Researcher: The target is a PTS EIIA type-1 domain-containing protein from Bacillota.

Target sequence: MNFLDKLIHKDNHSILAVTHGKVLHIEKIPDHAFSNRLIGDGLAIEINSPHIYAPCTGTINSIASTRHAFTILLENGVEILVHIGLNTSKPNEHDFNYHVNVGDHITPDTHILTLSQQFLHSHQFKVITPIIILNSHEHPIKIMTTSSYTKKGKTLFTYK

Starting minibinder sequence: SNPFDDFSDSFQGPEPTPEQLIDILEKNLKIIRKRFKDNPNYKKVKKQTKELRKRYEAGEELGTEDFRKPLPILYKLMAVFKPEDN

Co-folded model of the target and the binder:
């Protein structure tokens, strides 16, 4: 274990892209719950890839019963929601293939789930995926990416 | 229909008014009550929702900020709620 890596992660309040895609700022998300910050603050990635990785280090706190969303609880009390798609449809049981369980410890290298090609195709490879701090009133966003595109592991935003 | 889908659909049309947001909170708290009545987060949202209703009925002008505490918590409860839990 590299000491610099421990120190950077410990002091770095960064939330990372779960895969590559187009960045949508929160006001542009076509869902009033997200765009009005009623659920929290963050942004979305328009996903066209099947592989979803963890945006931070923490513990899987919940997976939605329809499996389209999960939350991560960080050691500092921050809770992150990753919500795959905006309109929850009746999921095909194979659309969201999780590789982790509630309670598992994860890092940015952790492969959380794989989306089926059928799911991606049915959404025309334009799956708007909010990445949100649920308790953003306690942990406001400090710096937001200005990039139009992102890649897995690149910083999307930092928080206080 | 799935209760989470119905809850999520509440946000797809015109922006909800404060009264409509209170209605959304109250409706969904009733749906999940049997499963979560002893859950601390459920109790917190229920208390906050009762207070919002009182403030609204007293003529107070509510805004989006008044809902930023209860809605994320309810959203999380709705997301993990299973229809067979009713």
């Amino acid at each position: 274990m590299n000491f610099l890596d421990k120190l950077i992660h410990k002091d770095n309040h960064s939330i990372l892209a779960v895969t590559h895609g187009k960045v949508l700022h929160i006001e542009k998300i076509p869902d009033h719950a997200f765009s009005n910050r009623l659920i929290g603050d963050g942004l979305a990635i328009e996903i066209n890839s099947p592989h979803i990785y963890a945006p931070c280090t923490g513990t899987i706190n919940s997976i939605a019963s329809t499996r389209h969303a999960f939350t991560i609880l960080l050691e500092n009390g921050v809770e992150i929601l990753v919500h795959i798609g905006l309109n929850t449809s009746k999921p095909n049981e194979h659309d969201f293939n999780y590789h982790v369980n509630v309670g598992d410890h994860i890092t940015p290298d952790t492969h959380i789930l794989t989306l089926s090609q059928q799911f991606l195709h049915s959404h025309q490879f334009k799956v708007i995926t909010p990445i949100i701090i649920l308790n953003s009133h306690e942990h406001p966003i400090k710096i937001m990416t200005t990039s139009s595109y992102t890649k897995k592991g690149k910083t999307l935003f930092t928080y206080k | 229909s799935n209760p989470f889908d119905d809850f999520s659909d509440s946000f797809q049309g015109p922006e909800p008014t404060p009264e409509q947001l209170i209605d959304i909170l109250e409706k969904n708290l009733k749906i999940i009550r049997k499963r979560f009545k002893d859950n601390p987060n459920y109790k917190k949202v229920k208390k906050q929702t009762k207070e919002l209703r009182k403030r609204y009925e007293a003529g107070e002008e509510l805004g989006t900020e008044d809902f930023r505490k209860p809605l994320p918590i309810l959203y999380k409860l709705m997301a993990v709620f299973k229809p067979e839990d009713n």

Modeller: All structures and binding outcomes here are computed predictions, with no measurements behind them.

Researcher: Binder Thr64, in helix 4, rests against the target's Leu38. Does the Thr64→Asn mutant hold on to the target more tightly?

Modeller: Seemingly yes, and by a large predicted margin, so it becomes the current lead. Asn64 still rests against Leu38, while binder Arg68 gains a hydrogen bond to the backbone of target Arg37. Asparagine may let the helix settle better against this target loop, though so small a change in contacts hardly explains the size of the gain.

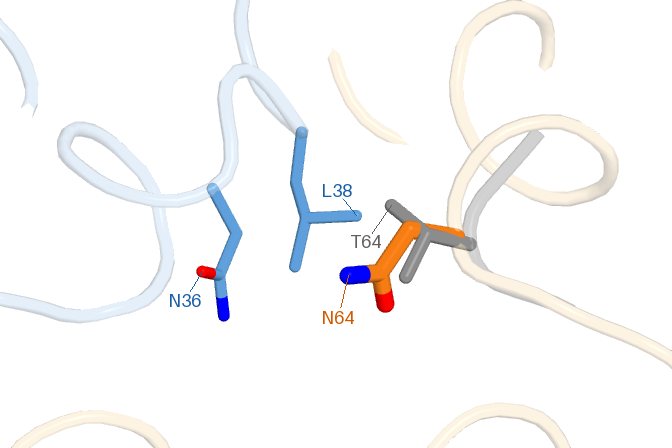
Thr64→Asn, with the old side chain in gray, the new one in orange, and target Asn36 and Leu38 in blue. Dashes in these pictures mark polar contacts in a single prediction; the text goes by what most predictions agree on, which may be fewer bonds.

Researcher: In helix 1, binder Phe4 lies against target His68 and Ser89. Phe4→Lys: good idea or bad idea for binding?

Modeller: Bad idea; predicted binding drops, and Phe4 stays. The lysine hydrogen-bonds to target Ser65 but gives up the ring's packing. A flexible, charged chain is probably a poor replacement for a broad aromatic face beside His68.

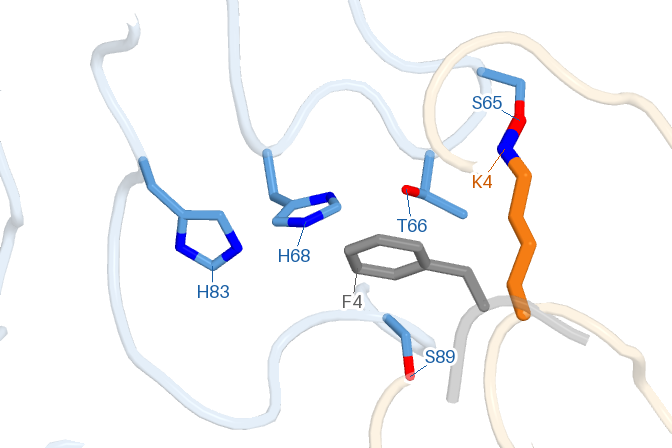
Phe4→Lys, with target Ser65, Thr66, His68, His83 and Ser89.

Researcher: Binder Ala79, in helix 4, touches target Ala64 and hydrogen-bonds through its backbone to target Ser65. Is Ala79→Met a help, a hindrance, or neither?

Modeller: A help, by prediction, and it joins Asn64 in the current lead. Methionine keeps those contacts and also reaches target Ala69, Thr71 and Leu81, while binder Arg68 comes to lie against target Leu38. The long, pliable side chain likely covers a largely nonpolar patch on the target's strands that alanine is too short to reach.

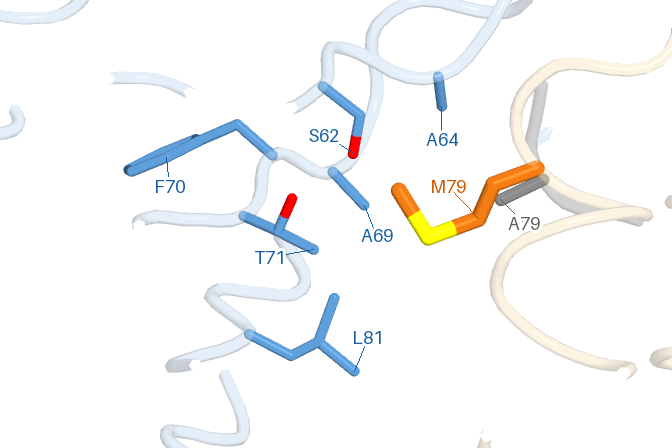
Ala79→Met, with target Ser62, Ala64, Ala69, Phe70, Thr71 and Leu81.

Researcher: Binder Phe11, in helix 1, nestles against target His32, Ala33 and Leu38, and shares a backbone hydrogen bond with His32. What's the binding verdict on Phe11→Glu?

Modeller: Unfavorable: weaker predicted binding. Glutamate touches target Pro30 instead, and the binder shifts. Its Phe4 leaves target His68 for Ala33 and Ile39, its Gln12 loses a hydrogen bond to target Asp31, and its Glu15 loses a backbone bond to target His32. The ring probably anchors the pose on a nonpolar surface where a carboxylate is costly to bury.

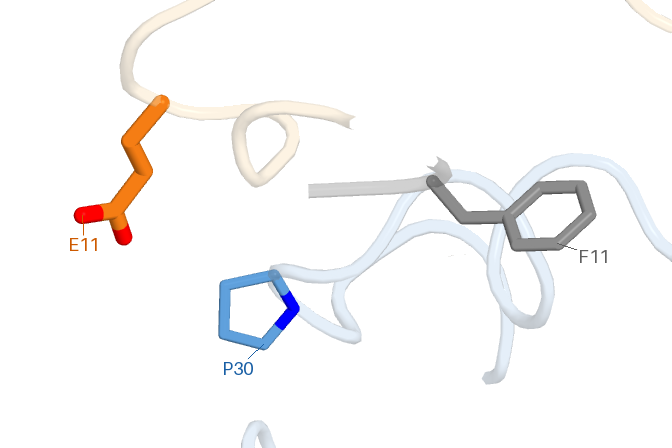
Phe11→Glu, with the old binder laid onto the new pose and target Pro30 drawn.

Researcher: Glu15, in a binder loop, leans on target His32, bonds to it through the backbone, and hydrogen-bonds to target Asn36. Does Glu15→Gly tighten the grip?

Modeller: Seemingly not; the modelled grip stays similar, and the current lead keeps Glu15. Glycine only grazes His32 and Asn36, and binder Phe11 and Pro16 also lose contact with His32. Binder Gln12 gains a hydrogen bond to that histidine's backbone, which may compensate, or the lost contacts may simply be worth little.

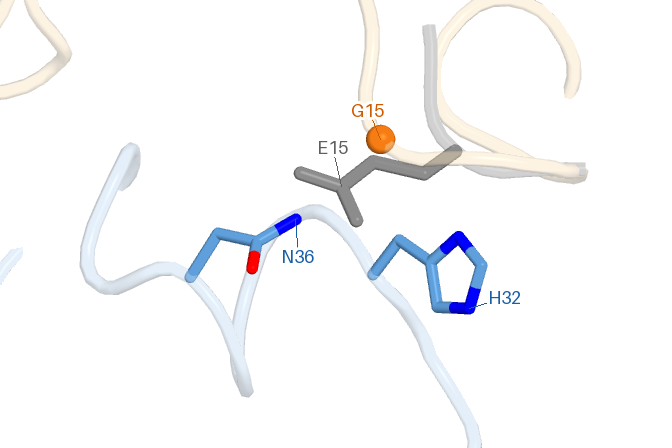
Glu15→Gly, with target His32 and Asn36.

Researcher: Binder Asp5, in helix 1, hydrogen-bonds to target Ser89 and lies against target Lys90 in a salt bridge. Is Asp5→His a good idea or a bad one?

Modeller: Neither, really. Predicted binding holds steady, so Asp5 remains. Histidine keeps the bond to Ser89 and the packing against Lys90, without the salt bridge. That charge pair apparently adds little, as is common where water competes for both partners.

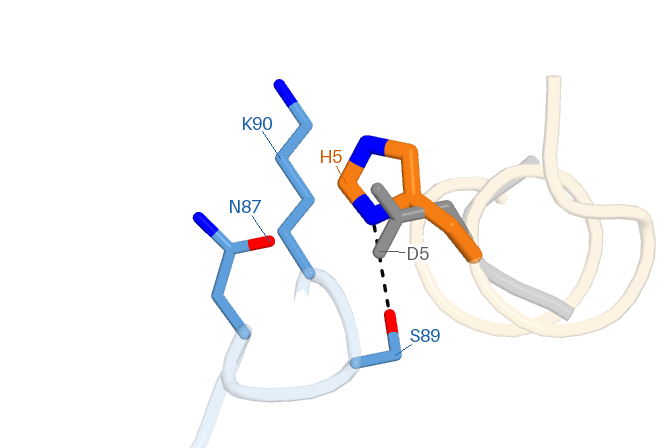
Asp5→His, with target Asn87, Ser89 and Lys90.

Researcher: From helix 4, binder Arg68 hydrogen-bonds to the target backbone at Asn36 and Arg37 and lies along Arg37 and Leu38. Does Arg68→Gln help, hinder, or do neither?

Modeller: Neither, in the prediction, and it is not carried forward. Glutamine retains only the bond to the Arg37 backbone. Arginine's other contacts may be dispensable, or removing a positive charge near target Arg37 may offset their loss.

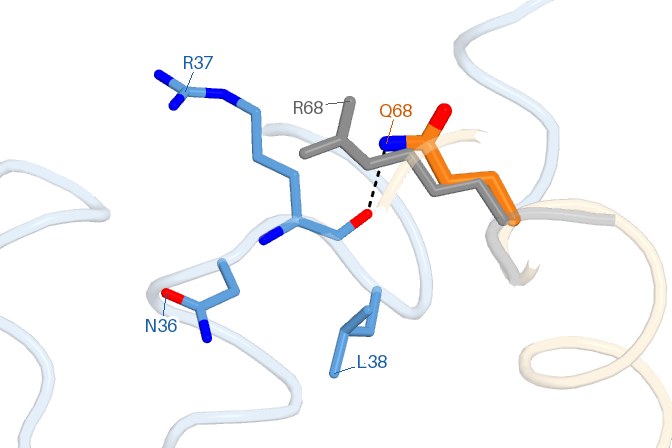
Arg68→Gln, with target Asn36, Arg37 and Leu38.

Researcher: Binder Met79 covers target Ala64, Ala69, Thr71 and Leu81, with its backbone bonded to target Ser65. What's the verdict on Met79→Tyr?

Modeller: Unfavorable: computed binding weakens, so methionine stays. Tyrosine keeps the Ser65 bonds, hydrogen-bonds to target Ser62, and touches target Ile63, Ala64, Thr71 and Leu81. However, it misses Ala69, and binder Tyr75 loses contact with Leu81. Since methionine outranks both alanine and tyrosine, this patch seems to reward reach combined with flexibility, which a rigid ring lacks.

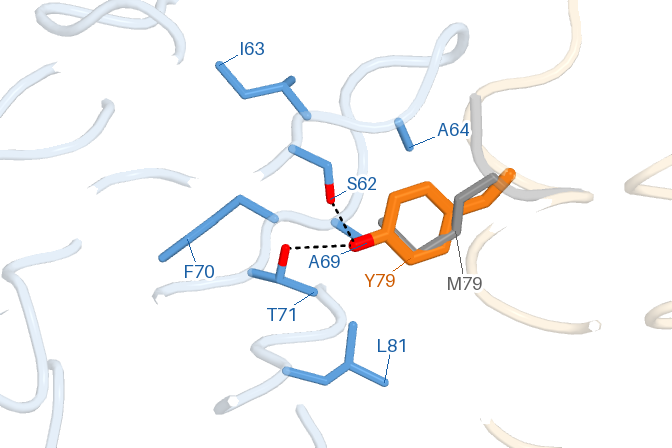
Met79→Tyr, with target Ser62, Ile63, Ala64, Ala69, Phe70, Thr71 and Leu81.

Researcher: Binder Ser8, in helix 1, only brushes target Asp31. Does the Ser8→Leu mutant hold on more tightly?

Modeller: Seemingly yes; predicted binding improves, and the current lead now carries Leu8 with Asn64 and Met79. Leucine rests against target His83. Binder Phe4, Pro72 and Met79 gain contact with target Ala64, Leu38 and Ser62, respectively. In exchange, binder Phe11 loses its packing against target His32, binder Leu21 parts from target Leu38, and Met79 loses a backbone bond to target Ser65. Leucine plausibly fills space that serine leaves open, though the wider adjustment may contribute.

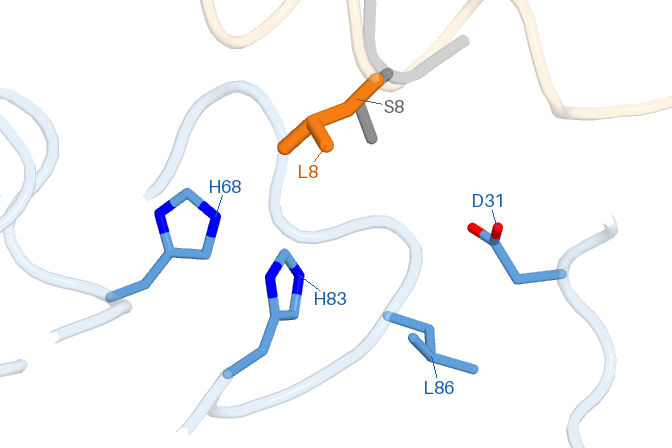
Ser8→Leu, with target Asp31, His68, His83 and Leu86.

Researcher: Binder Phe4 now sits against target Ala64 and His68. Phe4→Ser: good idea or bad idea?

Modeller: Bad idea; expected affinity falls. Serine merely skims target Thr66. Binder Met79 trades target Ser62 and Ile63 for Leu81, and binder Lys82 meets target Ser65. With both a long charged residue and a small polar one falling short, position 4 appears to depend on the ring's nonpolar bulk.

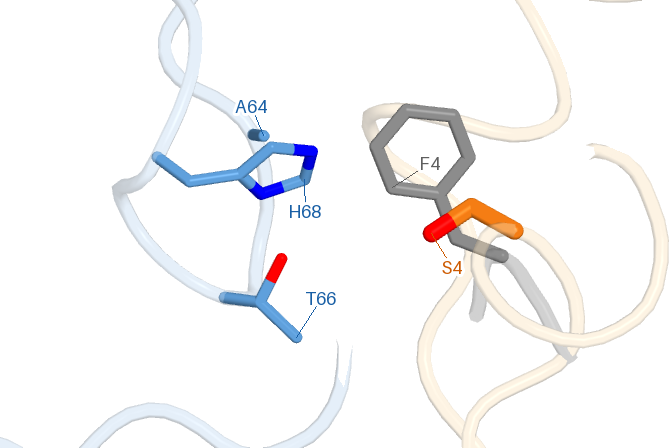
Phe4→Ser, with target Ala64, Thr66 and His68.

Researcher: Binder Phe67, in helix 4, makes only glancing contact with target Leu38. Would you call Phe67→His a help, a hindrance, or neither?

Modeller: A hindrance to predicted binding. Histidine meets Leu38 just as lightly, so the target contacts don't explain the result. Phenylalanine may support the binder's own fold in a way that a smaller, more polar ring cannot.

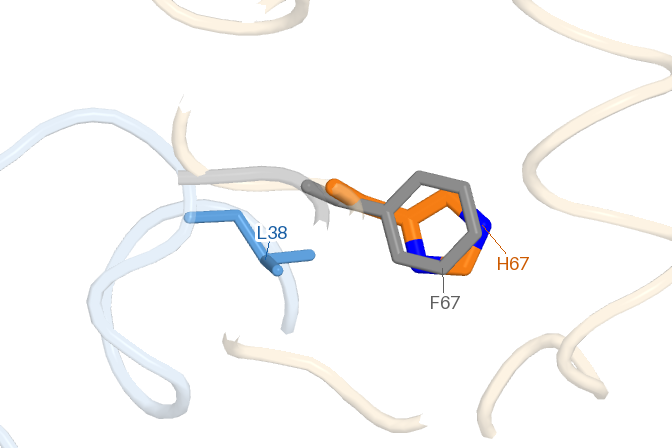
Phe67→His, with target Leu38.

Researcher: Pro14, in a binder loop, scarcely reaches target His32. What's the binding verdict on Pro14→Gln?

Modeller: Indifferent: no real change is predicted, and Pro14 stays. Glutamine hardly engages His32 either. Binder Phe11 regains its packing against that histidine, while binder Phe4 loses target Ala64. The loop doesn't appear to need proline's rigidity here.

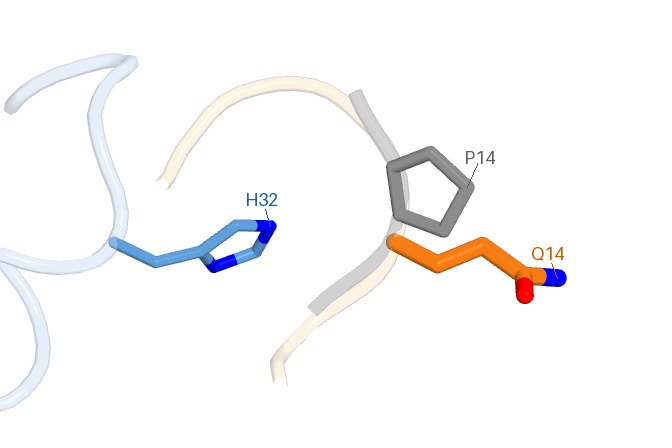
Pro14→Gln, with target His32.

Researcher: Back at binder Phe67, with its faint contact to target Leu38, does Phe67→Ile give a tighter hold?

Modeller: Seemingly not; the modelled grip loosens. Isoleucine does press against Leu38, and binder Leu71 gains target Ile39, but binder Phe11 and Pro72 both lose Leu38, and binder Asn64 loses target Asn36. Together with the histidine mutant, this suggests that Phe67 holds its neighbours in position, a role that a closer target contact doesn't replace.

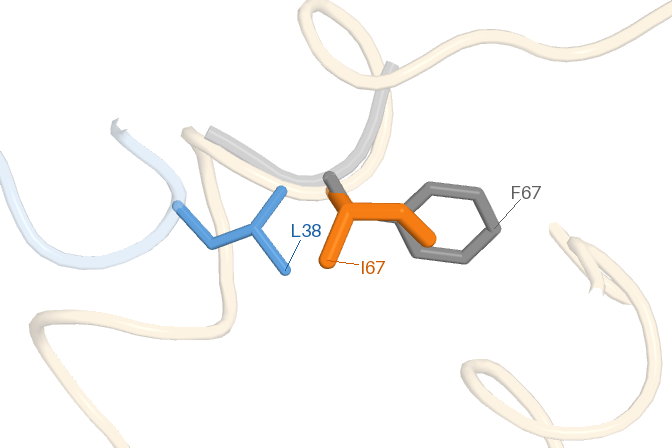
Phe67→Ile, with target Leu38.

Researcher: Binder Pro72, in helix 4, tucks against target Leu38 and Ile39. Is Pro72→Leu a good or bad idea for binding?

Modeller: Bad idea; computed binding drops. Leucine keeps Ile39 and reaches target Leu134, but leaves Leu38. Binder Phe11 also loses Leu38, and binder Arg68 loses its hydrogen bonds to the target backbone at Asn36 and Arg37. The larger side chain probably pushes the helix away from this target loop.

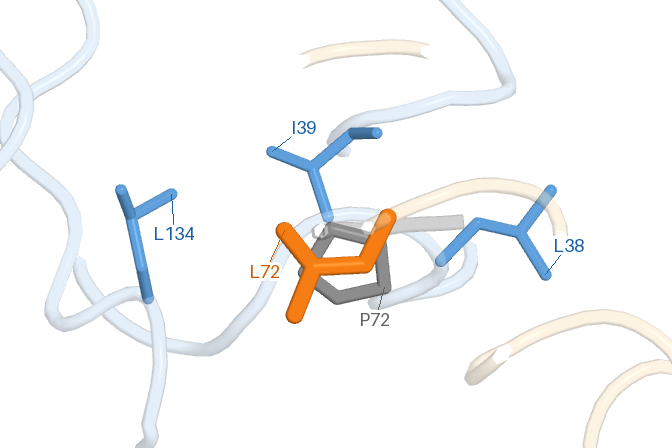
Pro72→Leu, with target Leu38, Ile39 and Leu134.

Researcher: For that same proline against target Leu38 and Ile39, is Pro72→Phe a help, a hindrance, or neither?

Modeller: A large hindrance, by prediction, so the current lead keeps Pro72. No reliable bound arrangement emerges, which leaves the new contacts unknown. Given the leucine result, a reasonable inference is that the snug space occupied by proline cannot take an aromatic ring.

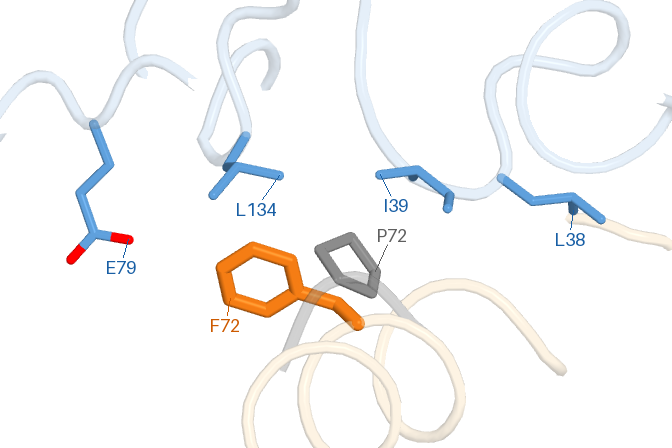
Pro72→Phe, with target Leu38, Ile39, Glu79 and Leu134.

Researcher: Binder Asn64 now touches target Asn36 and Leu38. What's the verdict on Asn64→Ile?

Modeller: Indifferent: predicted binding is about the same, and Asn64 stays. Isoleucine touches the same residues, although binder Arg68 loses its bond to the backbone of target Arg37. That argues against either this bond or asparagine's polarity as the sole reason for the gain over threonine, which remains largely unexplained.

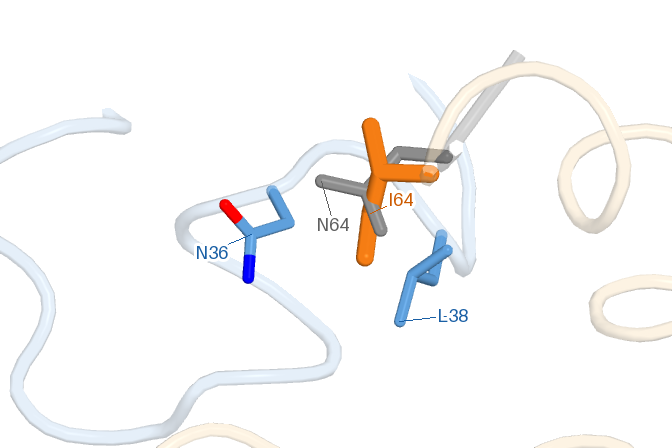
Asn64→Ile, with target Asn36 and Leu38.

Researcher: Binder Asp9, in helix 1, has no lasting contact with the target. Does the Asp9→Asn mutant grip more tightly?

Modeller: Seemingly not; its predicted grip stays similar, and Asp9 is retained. Asparagine finds no consistent partner on the target either, so the charge at this position probably matters little.

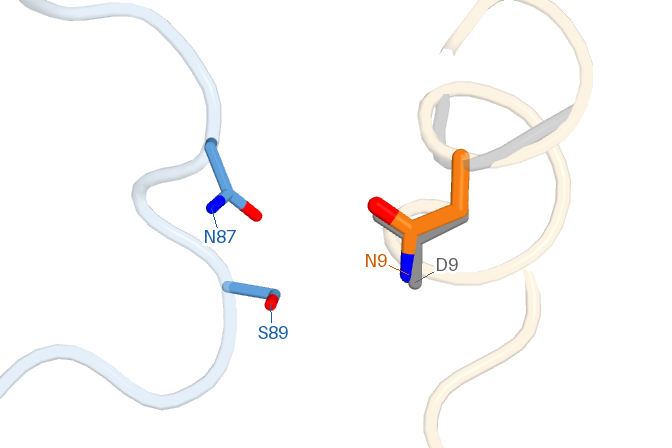
Asp9→Asn, with target Asn87 and Ser89.

Researcher: With Leu8 in the current lead, binder Asp5 simply rests against target Ser89. Asp5→His in this setting: good idea or bad idea?

Modeller: Neither, really. Modelled binding holds steady, and the substitution is not kept. Histidine touches target Thr66, Ser89 and Lys90 and hydrogen-bonds to the Ser89 backbone, while binder Met79 loses target Ile63. Extra contacts along this polar stretch seem to bring little net benefit.

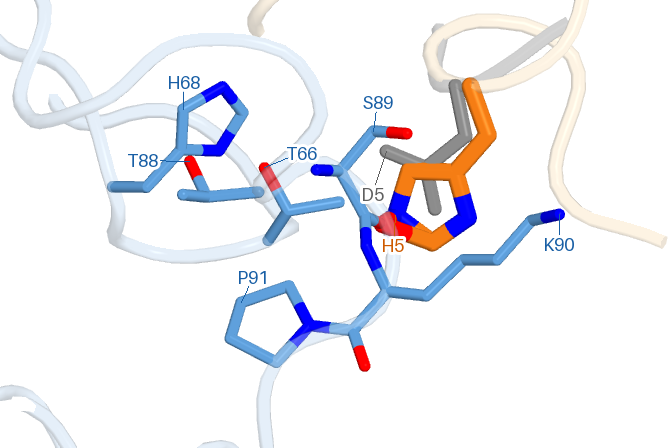
Asp5→His, with target Thr66, His68, Thr88, Ser89, Lys90 and Pro91.

Researcher: Which design comes out best overall?

Modeller: The one carrying Ser8→Leu/Thr64→Asn/Ala79→Met. It is predicted to bind far better than the start, and its interface is modelled with confidence.

Final sequence: SNPFDDFLDSFQGPEPTPEQLIDILEKNLKIIRKRFKDNPNYKKVKKQTKELRKRYEAGEELGNEDFRKPLPILYKLMMVFKPEDN

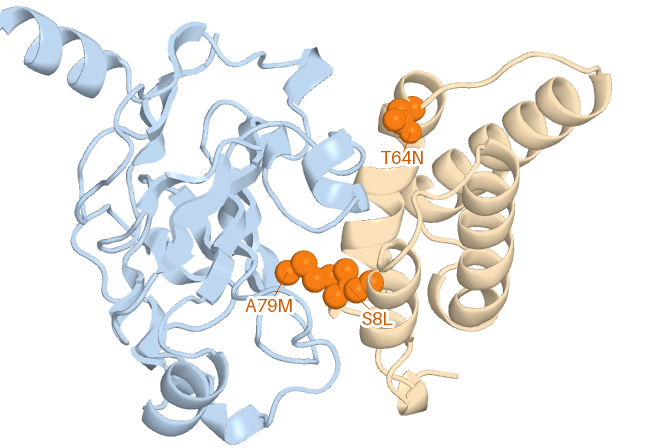
The whole final complex, with the target in pale blue, the binder in pale orange, and the Ser8→Leu/Thr64→Asn/Ala79→Met side chains as orange spheres.

Researcher: What does this target want from a binder?

Modeller: The predictions favor well-fitted nonpolar packing from helices 1 and 4. In helix 1, that means an aromatic ring at position 4 against target His68, leucine at 8 against target His83, and phenylalanine at 11 over target Ala33 and Leu38. In helix 4, they favor asparagine or isoleucine at 64, compact proline at 72 against target Leu38 and Ile39, and flexible methionine at 79 over target Ala64, Ala69 and Thr71. Binder Phe67 is worth keeping too, probably as structural support.

Binder Tyr75 lies against target Ile39, Leu81 and His83, and binder Lys76 forms a salt bridge with target Glu79, but no mutant tests their importance. Binder positions 5, 9, 14, 15 and 68 tolerate the substitutions tried, with no predicted gain. The predictions argue against charged or small polar replacements for the helix 1 rings, histidine or isoleucine at 67, tyrosine at 79, and above all added bulk at 72.